The target was a DUF4274 domain-containing protein from Vibrio.

Target sequence: MISQQERDFIDQINQSETTALGLQAVTETSNPFFLQEMANSYNWDNGLEIICAIAESKHCDLGVALNIFWLAESMVFLTGEIERNPYNGTWCDLSEKLSVKISKGEYLVGKVSFEPQLSKVQKYKLLREGIPEVFLNKVVGTR

Starting minibinder sequence: PTLLERLVEIIEYYKALAEAGELEPELARLFGEVGDAFYETIAGIRNDDSLSDEQKRQAIDAKAIEFRGSIRQLERKLRASEAAQ

Co-folded model of the target and the binder:
Amino acid sequence: MISQQERDFIDQINQSETTALGLQAVTETSNPFFLQEMANSYNWDNGLEIICAIAESKHCDLGVALNIFWLAESMVFLTGEIERNPYNGTWCDLSEKLSVKISKGEYLVGKVSFEPQLSKVQKYKLLREGIPEVFLNKVVGTR
Amino acid sequence: PTLLERLVEIIEYYKALAEAGELEPELARLFGEVGDAFYETIAGIRNDDSLSDEQKRQAIDAKAIEFRGSIRQLERKLRASEAAQ
């Protein structure tokens, strides 16, 4: 998964006053579990710059992409519940990019597993609204 | 319910769990910090006289999305902790 050294580095990144260290780390890592843990622990009050960088990484697999999609509440963008306004542009850009790339299969199944936290009823409602199944199903990673 | 209403409900739920002693101390602290930061943020927006009522509503909704993400991160840590028991 991730080493203790990688975990300590993530803690250092999350305590940094700037995004430079996190952006460099996301760019340099080849470990999708590092990307997942960054997404899971990064303080979103610091903005979405590092999260966007994770979504653009060549090592961001479908499991990581779906993890970010659900953490970002991108489903409310995809269903039209929340629309673009002067304050949410970065979030809209991220949600749109994730939605398009996931829908087109541009993120491949890799090592990272992900299971959406949906009841059977919630999943059924989203399917009836026309939400592609790829957003709603468990992804079983190779490790 | 609105995004703000849903988030407030979630924050107060975890506050109640923390007060009941049903959360590990570190998780209780982290949930409290996120909740306090959110309430401080929306108070700052509501007190910003340069914003119209509509601008305040839009800014609060944008922050509610961000803070819900932080809460989801903590919820995943909580579930991982419960599975380990």
């Amino acid at each position: 998964m991730i080493s203790q050294q990688e975990r300590d580095f993530i803690d250092q990144i999350n305590q940094s006053e700037t995004t430079a260290l996190g952006l460099q780390a996301v760019t340099e890592t080849s470990n999708p579990f590092f990307l997942q843990e960054m997404a899971n622990s990064y303080n979103w009050d610091n903005g979405l710059e590092i999260i966007c960088a994770i979504a653009e990484s060549k090592h961001c697999d479908l499991g990581v992409a779906l993890n970010i999609f659900w953490l970002a509440e991108s489903m409310v963008f995809l269903t039209g519940e929340i629309e673009r306004n002067p304050y949410n542009g970065t979030w809209c850009d991220l949600s749109e990019k994730l939605s398009v790339k996931i829908s087109k299969g541009e993120y491949l199944v890799g090592k990272v597993s992900f299971e959406p936290q949906l009841s059977k009823v919630q999943k059924y409602k989203l399917l009836r609204e026309g939400i592609p199944e790829v957003f709603l199903n468990k992804v079983v990673g190779t490790r | 319910p609105t995004l703000l209403e849903r988030l407030v409900e979630i924050i107060e739920y975890y506050k109640a769990l923390a007060e009941a002693g049903e959360l590990e101390p570190e998780l209780a602290r982290l949930f409290g910090e996120v909740g306090d930061a959110f309430y401080e943020t929306i108070a700052g927006i509501r007190n910003d006289d340069s914003l119209s009522d509509e601008q305040k509503r839009q800014a609060i909704d944008a922050k509610a999305i961000e803070f819900r993400g932080s809460i989801r991160q903590l919820e995943r840590k909580l579930r991982a902790s419960e599975a380990a028991q």

All structures and binding changes were computed predictions, not measurements.

## Round 1: L51S

Per the model, L51S probably did not alter affinity for the target. Binder L51, in a loop, had only grazed target Y87, and serine made no lasting contact, so little seemed to be lost. The starting sequence remained the working design.

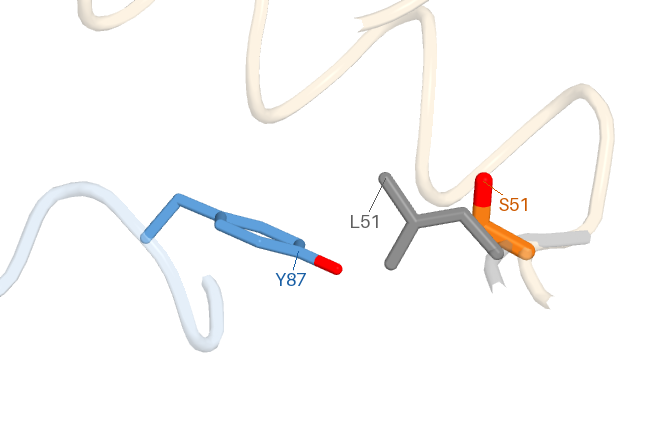
L51S beside target Y87, with the old side chain gray, the new one orange and the target residue blue. The close-ups each come from a single predicted structure, whose polar contacts are dashed; the text follows the consensus of the predictions, so the two can differ.

## Round 2: L51E/Q55Y

With L51E/Q55Y, predicted binding was diminished. Binder Q55, on helix 3, had rested against target Y87, which L51 also brushed. The variant could not be placed reliably, so its contacts were unknown and neither edit could be singled out.

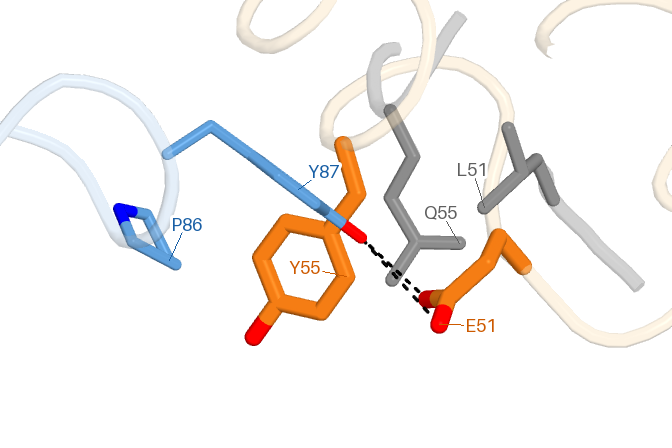
L51E/Q55Y near target P86 and Y87.

## Round 3: R6N/Q58G

With R6N/Q58G, the modelled association seemed to deteriorate. Binder R6, on helix 1, had formed a salt bridge with target E81, while Q58 on helix 3 lay against target N85 and Y87. No dependable pose emerged. Losing the charge, losing the packing or putting flexible glycine in a helix could each have contributed.

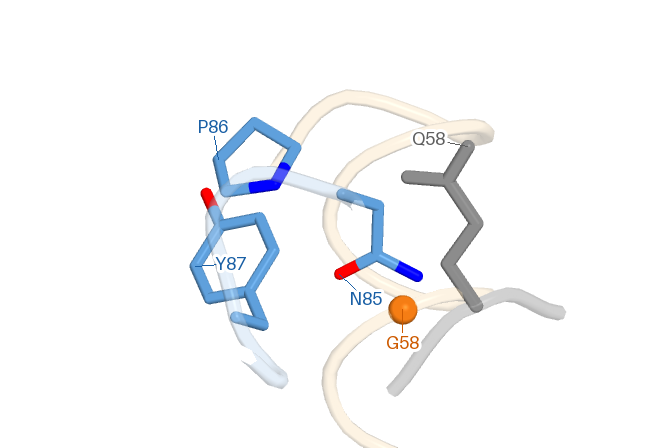
Q58G beside target N85, P86 and Y87.

## Round 4: Q73E

With Q73E in place, the binder was predicted to underperform the working design. Binder Q73, on helix 3, had hydrogen-bonded to the backbone of target A39, N40 and Y42. The variant's placement was uncertain, but glutamate cannot donate hydrogen bonds to backbone carbonyls as glutamine can, which plausibly explained the loss.

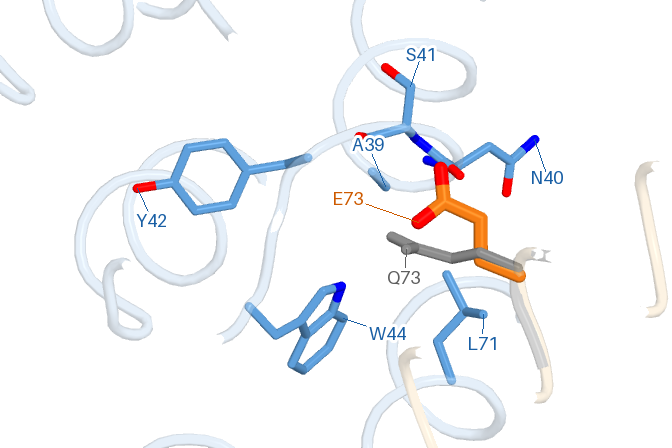
Q73E laid onto the earlier design's pose, among target A39, N40, S41 and Y42.

## Round 5: R72D

The predicted verdict on R72D was weaker binding. Binder R72, on helix 3, had hydrogen-bonded to the backbone of target W70, leaned on L71 and formed a salt bridge with E73. Aspartate gave no trustworthy pose. It was probably too short for those contacts and liable to repel target E73.

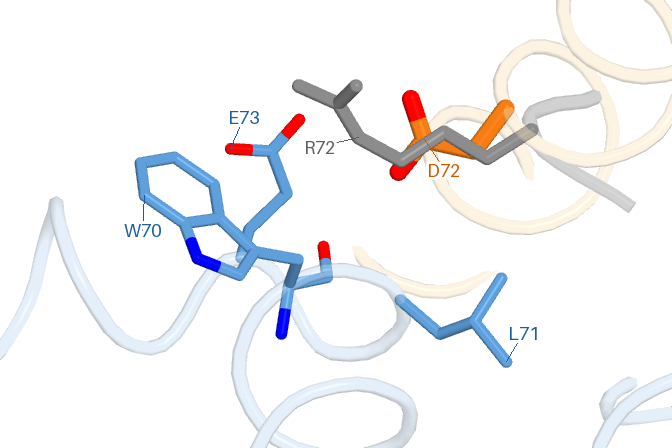
R72D beside target W70, L71 and E73.

## Round 6: E66I

Per the model, E66I probably boosted affinity by a large margin. Binder E66, on helix 3, had scarcely reached target W44, whereas isoleucine settled against both W44 and L48. This hydrophobic patch likely suited a nonpolar side chain better than a carboxylate.

Elsewhere, binder L3 gained a backbone hydrogen bond to target E81, and binder D61 and R72 gained packing against target I82 and W70, respectively. Binder F67 left target D45, and binder R68 lost its salt bridge to target E73. E66I entered the working design.

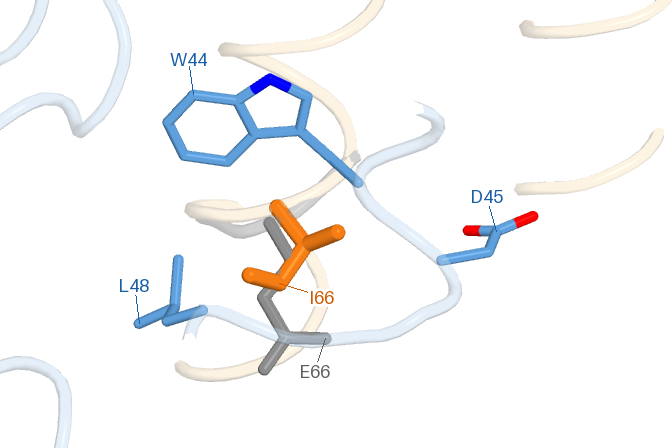
E66I beside target W44, D45 and L48.

## Round 7: G69W

G69W diminished predicted binding. Binder G69, on helix 3, had only skimmed target L71, while tryptophan reached target L48, I51, L71 and A72. However, binder I66 lost target L48, and binder R72 lost its packing against target W70. The large ring may have crowded its neighbours, and it was not kept.

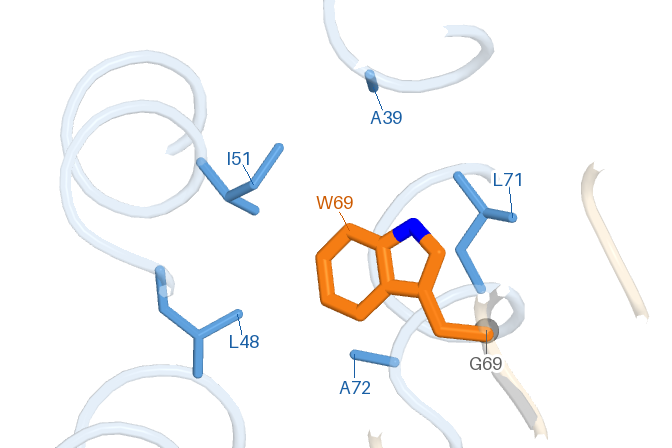
G69W among target A39, L48, I51, L71 and A72.

## Round 8: A62E/R76E

With A62E/R76E, the modelled association seemed to deteriorate sharply. On helix 3, binder A62 had touched target Y87, and binder R76 had hydrogen-bonded to target N67 and lain against L71. The variant had no reliable placement. Two added negative charges may have suited this acidic target poorly, though their effects could not be separated.

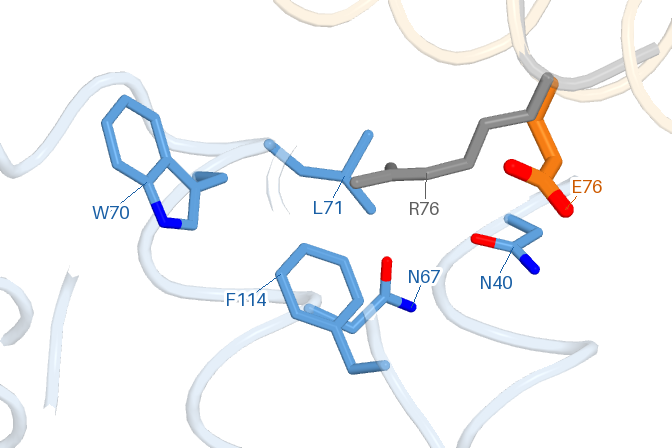
R76E laid onto the earlier design's pose, near target N40, N67, W70 and L71.

## Round 9: I65M

With I65M in place, the binder was predicted to fall far short of the working design. At this helix 3 position, both residues contacted target I82 and W91, so the direct contacts did not explain the drop. Other contacts shifted both ways, with binder L3 losing target E73 and E81, and binder D61 losing target I82. Isoleucine's compact, branched shape may have helped seat this region.

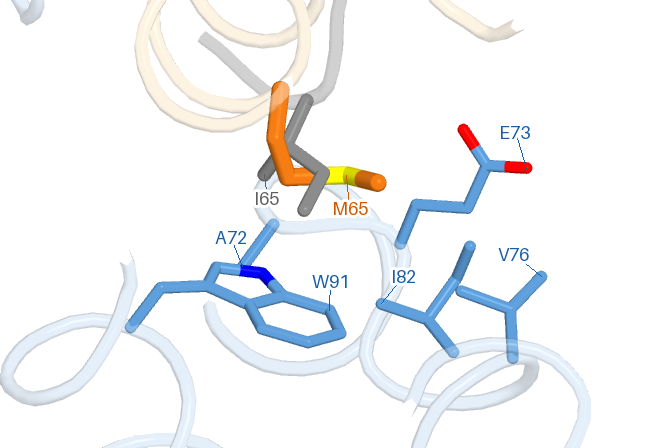
I65M among target V76, I82 and W91.

## Round 10: S70F

The predicted verdict on S70F was steady binding. Binder S70, on helix 3, had hardly met target W44, while phenylalanine lay against W44 and D45. The added contact brought no clear benefit, and the edit was not carried forward.

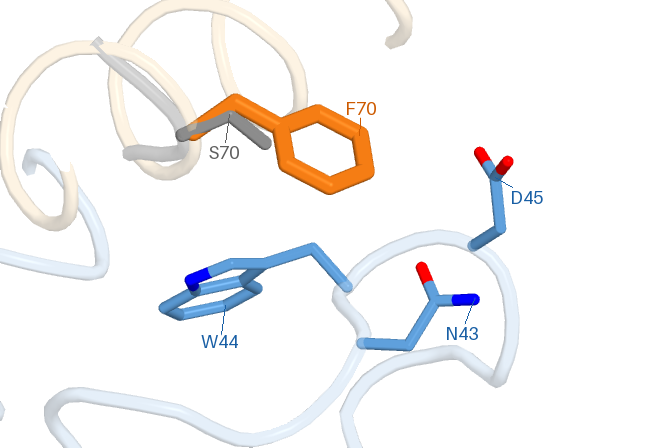
S70F beside target N43, W44 and D45.

## Round 11: A62L/R76Q

Per the model, A62L/R76Q probably raised affinity. Binder L62 kept alanine's contact with target Y87 while offering more nonpolar surface. Binder Q76 hydrogen-bonded to target N40, replacing arginine's contacts with N67 and L71, and binder I66 lost target L48. Either fuller packing or the neutral amide could have supplied the gain. Both edits joined E66I in the working design.

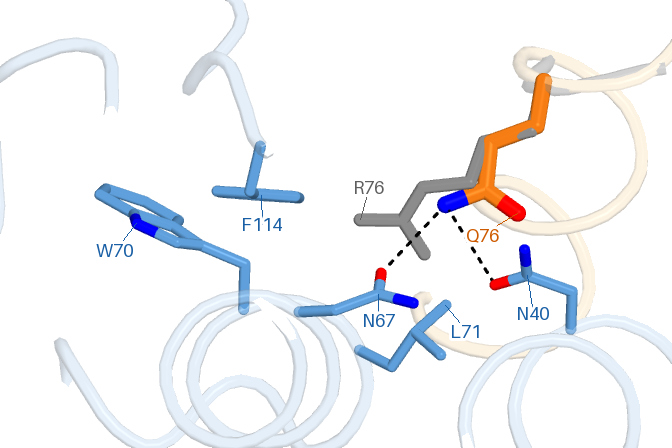
R76Q near target N40, N67, W70 and L71.

## Round 12: Q58R/R72K

Predicted binding was unaffected by Q58R/R72K. Binder R58 still lay against target N85 and Y87, and binder K72 reproduced arginine's contacts with target W70, L71 and E73. Set beside R72D, this suggested that position 72 needed length and positive charge more than arginine itself. The pair was not kept.

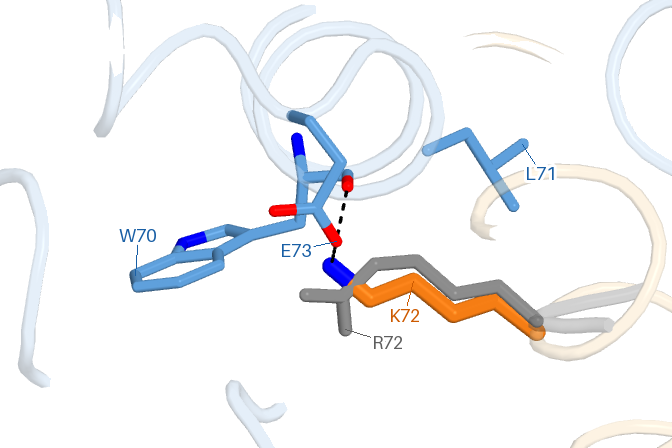
R72K beside target W70, L71 and E73.

## Round 13: L4E

With L4E, the modelled association seemed to hold. Neither residue at this helix 1 position made a persistent target contact, which probably explained the tolerance despite some shifts elsewhere. The working design retained L4.

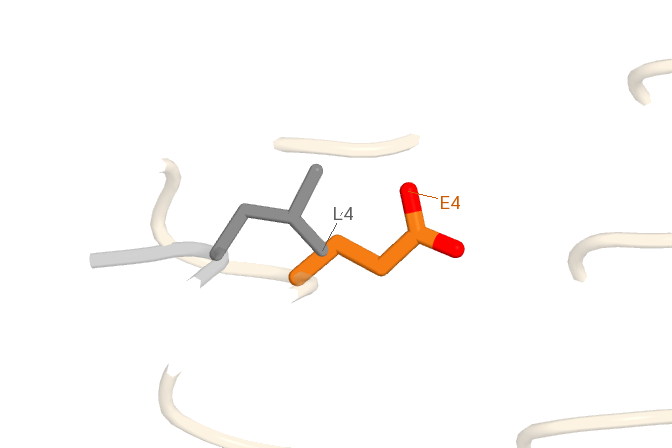
L4E, with no target residue close enough to be drawn.

## Round 14: S70L

With S70L in place, the binder was predicted to outbind the working design. Binder S70 by then had no stable contact, whereas leucine reached target N43, and binder I66 and F67 both gained contact with target D45. Leucine may have fitted here better than phenylalanine, although the two were tried in different backgrounds. S70L was carried forward.

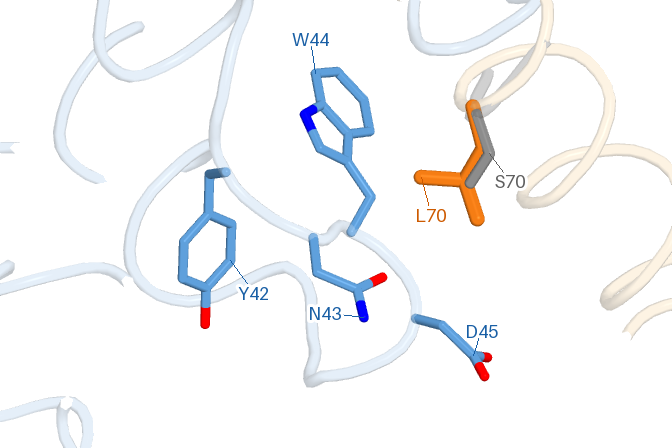
S70L beside target Y42, N43, W44 and D45.

## Round 15: I65W

The predicted verdict on I65W was much weaker binding. Tryptophan kept target I82 and W91, added E73, V76, F77, N88 and C92, and hydrogen-bonded to the backbone of A72 and E73. Yet binder L3 and D61 lost the same contacts as with I65M. Fit at this position apparently mattered more than reach, and I65 stayed.

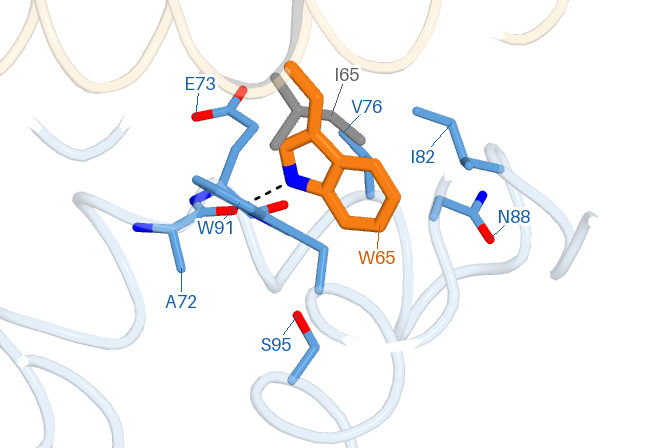
I65W among target A72, E73, V76, I82, N88 and W91.

## Round 16: L62M

Per the model, L62M probably left affinity unchanged. In the working design, binder L62 lay against target Y87 and N88, while methionine met N88 and W91. Trading one aromatic partner for another appeared to be an even exchange, and leucine stayed.

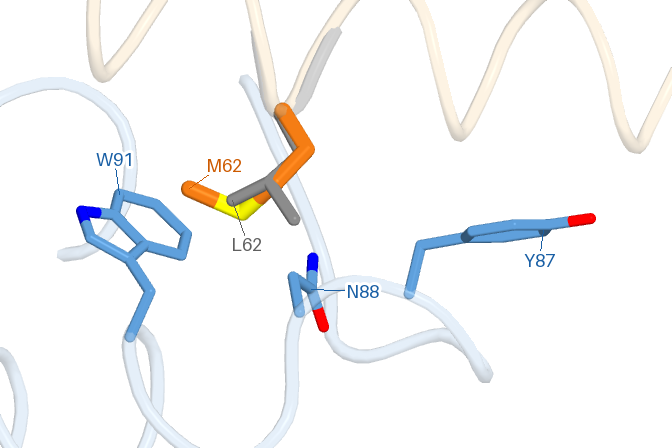
L62M beside target Y87, N88 and W91.

## Round 17: A59G/L62Y

A59G/L62Y had no clear effect on predicted binding. On helix 3, glycine loosened the contact of binder position 59 with target Y87, and binder Y62 kept only target N88. Binder L70 also lost target N43. The contacts did not explain why these losses were tolerated, and neither edit was kept.

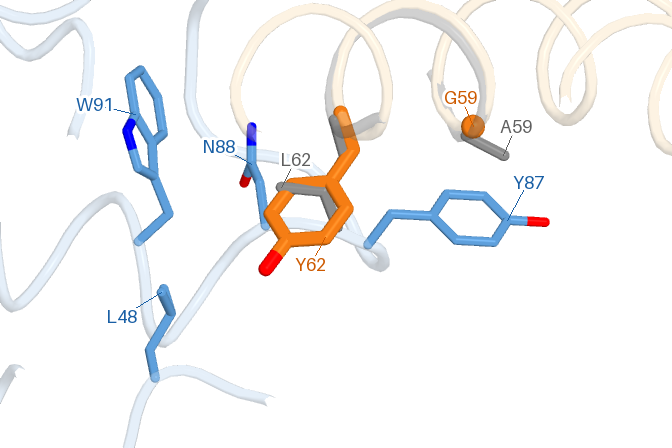
A59G/L62Y near target L48, Y87, N88 and W91.

## The resulting design

The best design carried A62L/E66I/S70L/R76Q. It was predicted to bind far better than the start, with a confidently modelled interface.

Final sequence: PTLLERLVEIIEYYKALAEAGELEPELARLFGEVGDAFYETIAGIRNDDSLSDEQKRQAIDLKAIIFRGLIRQLEQKLRASEAAQ

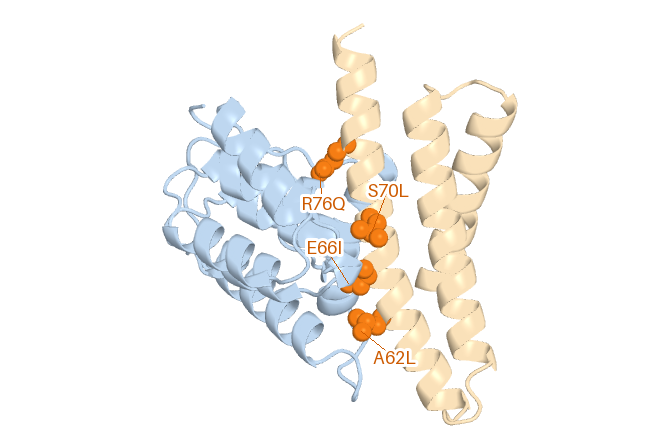
The final complex, with the target pale blue, the binder pale orange and the side chains of A62L/E66I/S70L/R76Q as orange spheres.

## What the target wanted

The predictions favored an interface carried by binder helix 3, with medium-sized nonpolar side chains at its centre: I65 against target I82 and W91, I66 against target W44, and L70 against target N43. Leucine and methionine served about equally at binder position 62, as did tyrosine alongside A59G.

Around that centre, they favored a long, positive residue at binder position 72 for target E73, and glutamine at position 73 for the backbone of target A39, N40 and Y42. Binder Q76 hydrogen-bonded to target N67 in the final model, and binder R6 paired with target E81, but neither position was edited alone.

The predictions disfavored acidic residues at binder positions 66, 72 and 73, and at 62 and 76 together. They also disfavored methionine or tryptophan at 65 and tryptophan at 69, even though both tryptophans touched more of the target.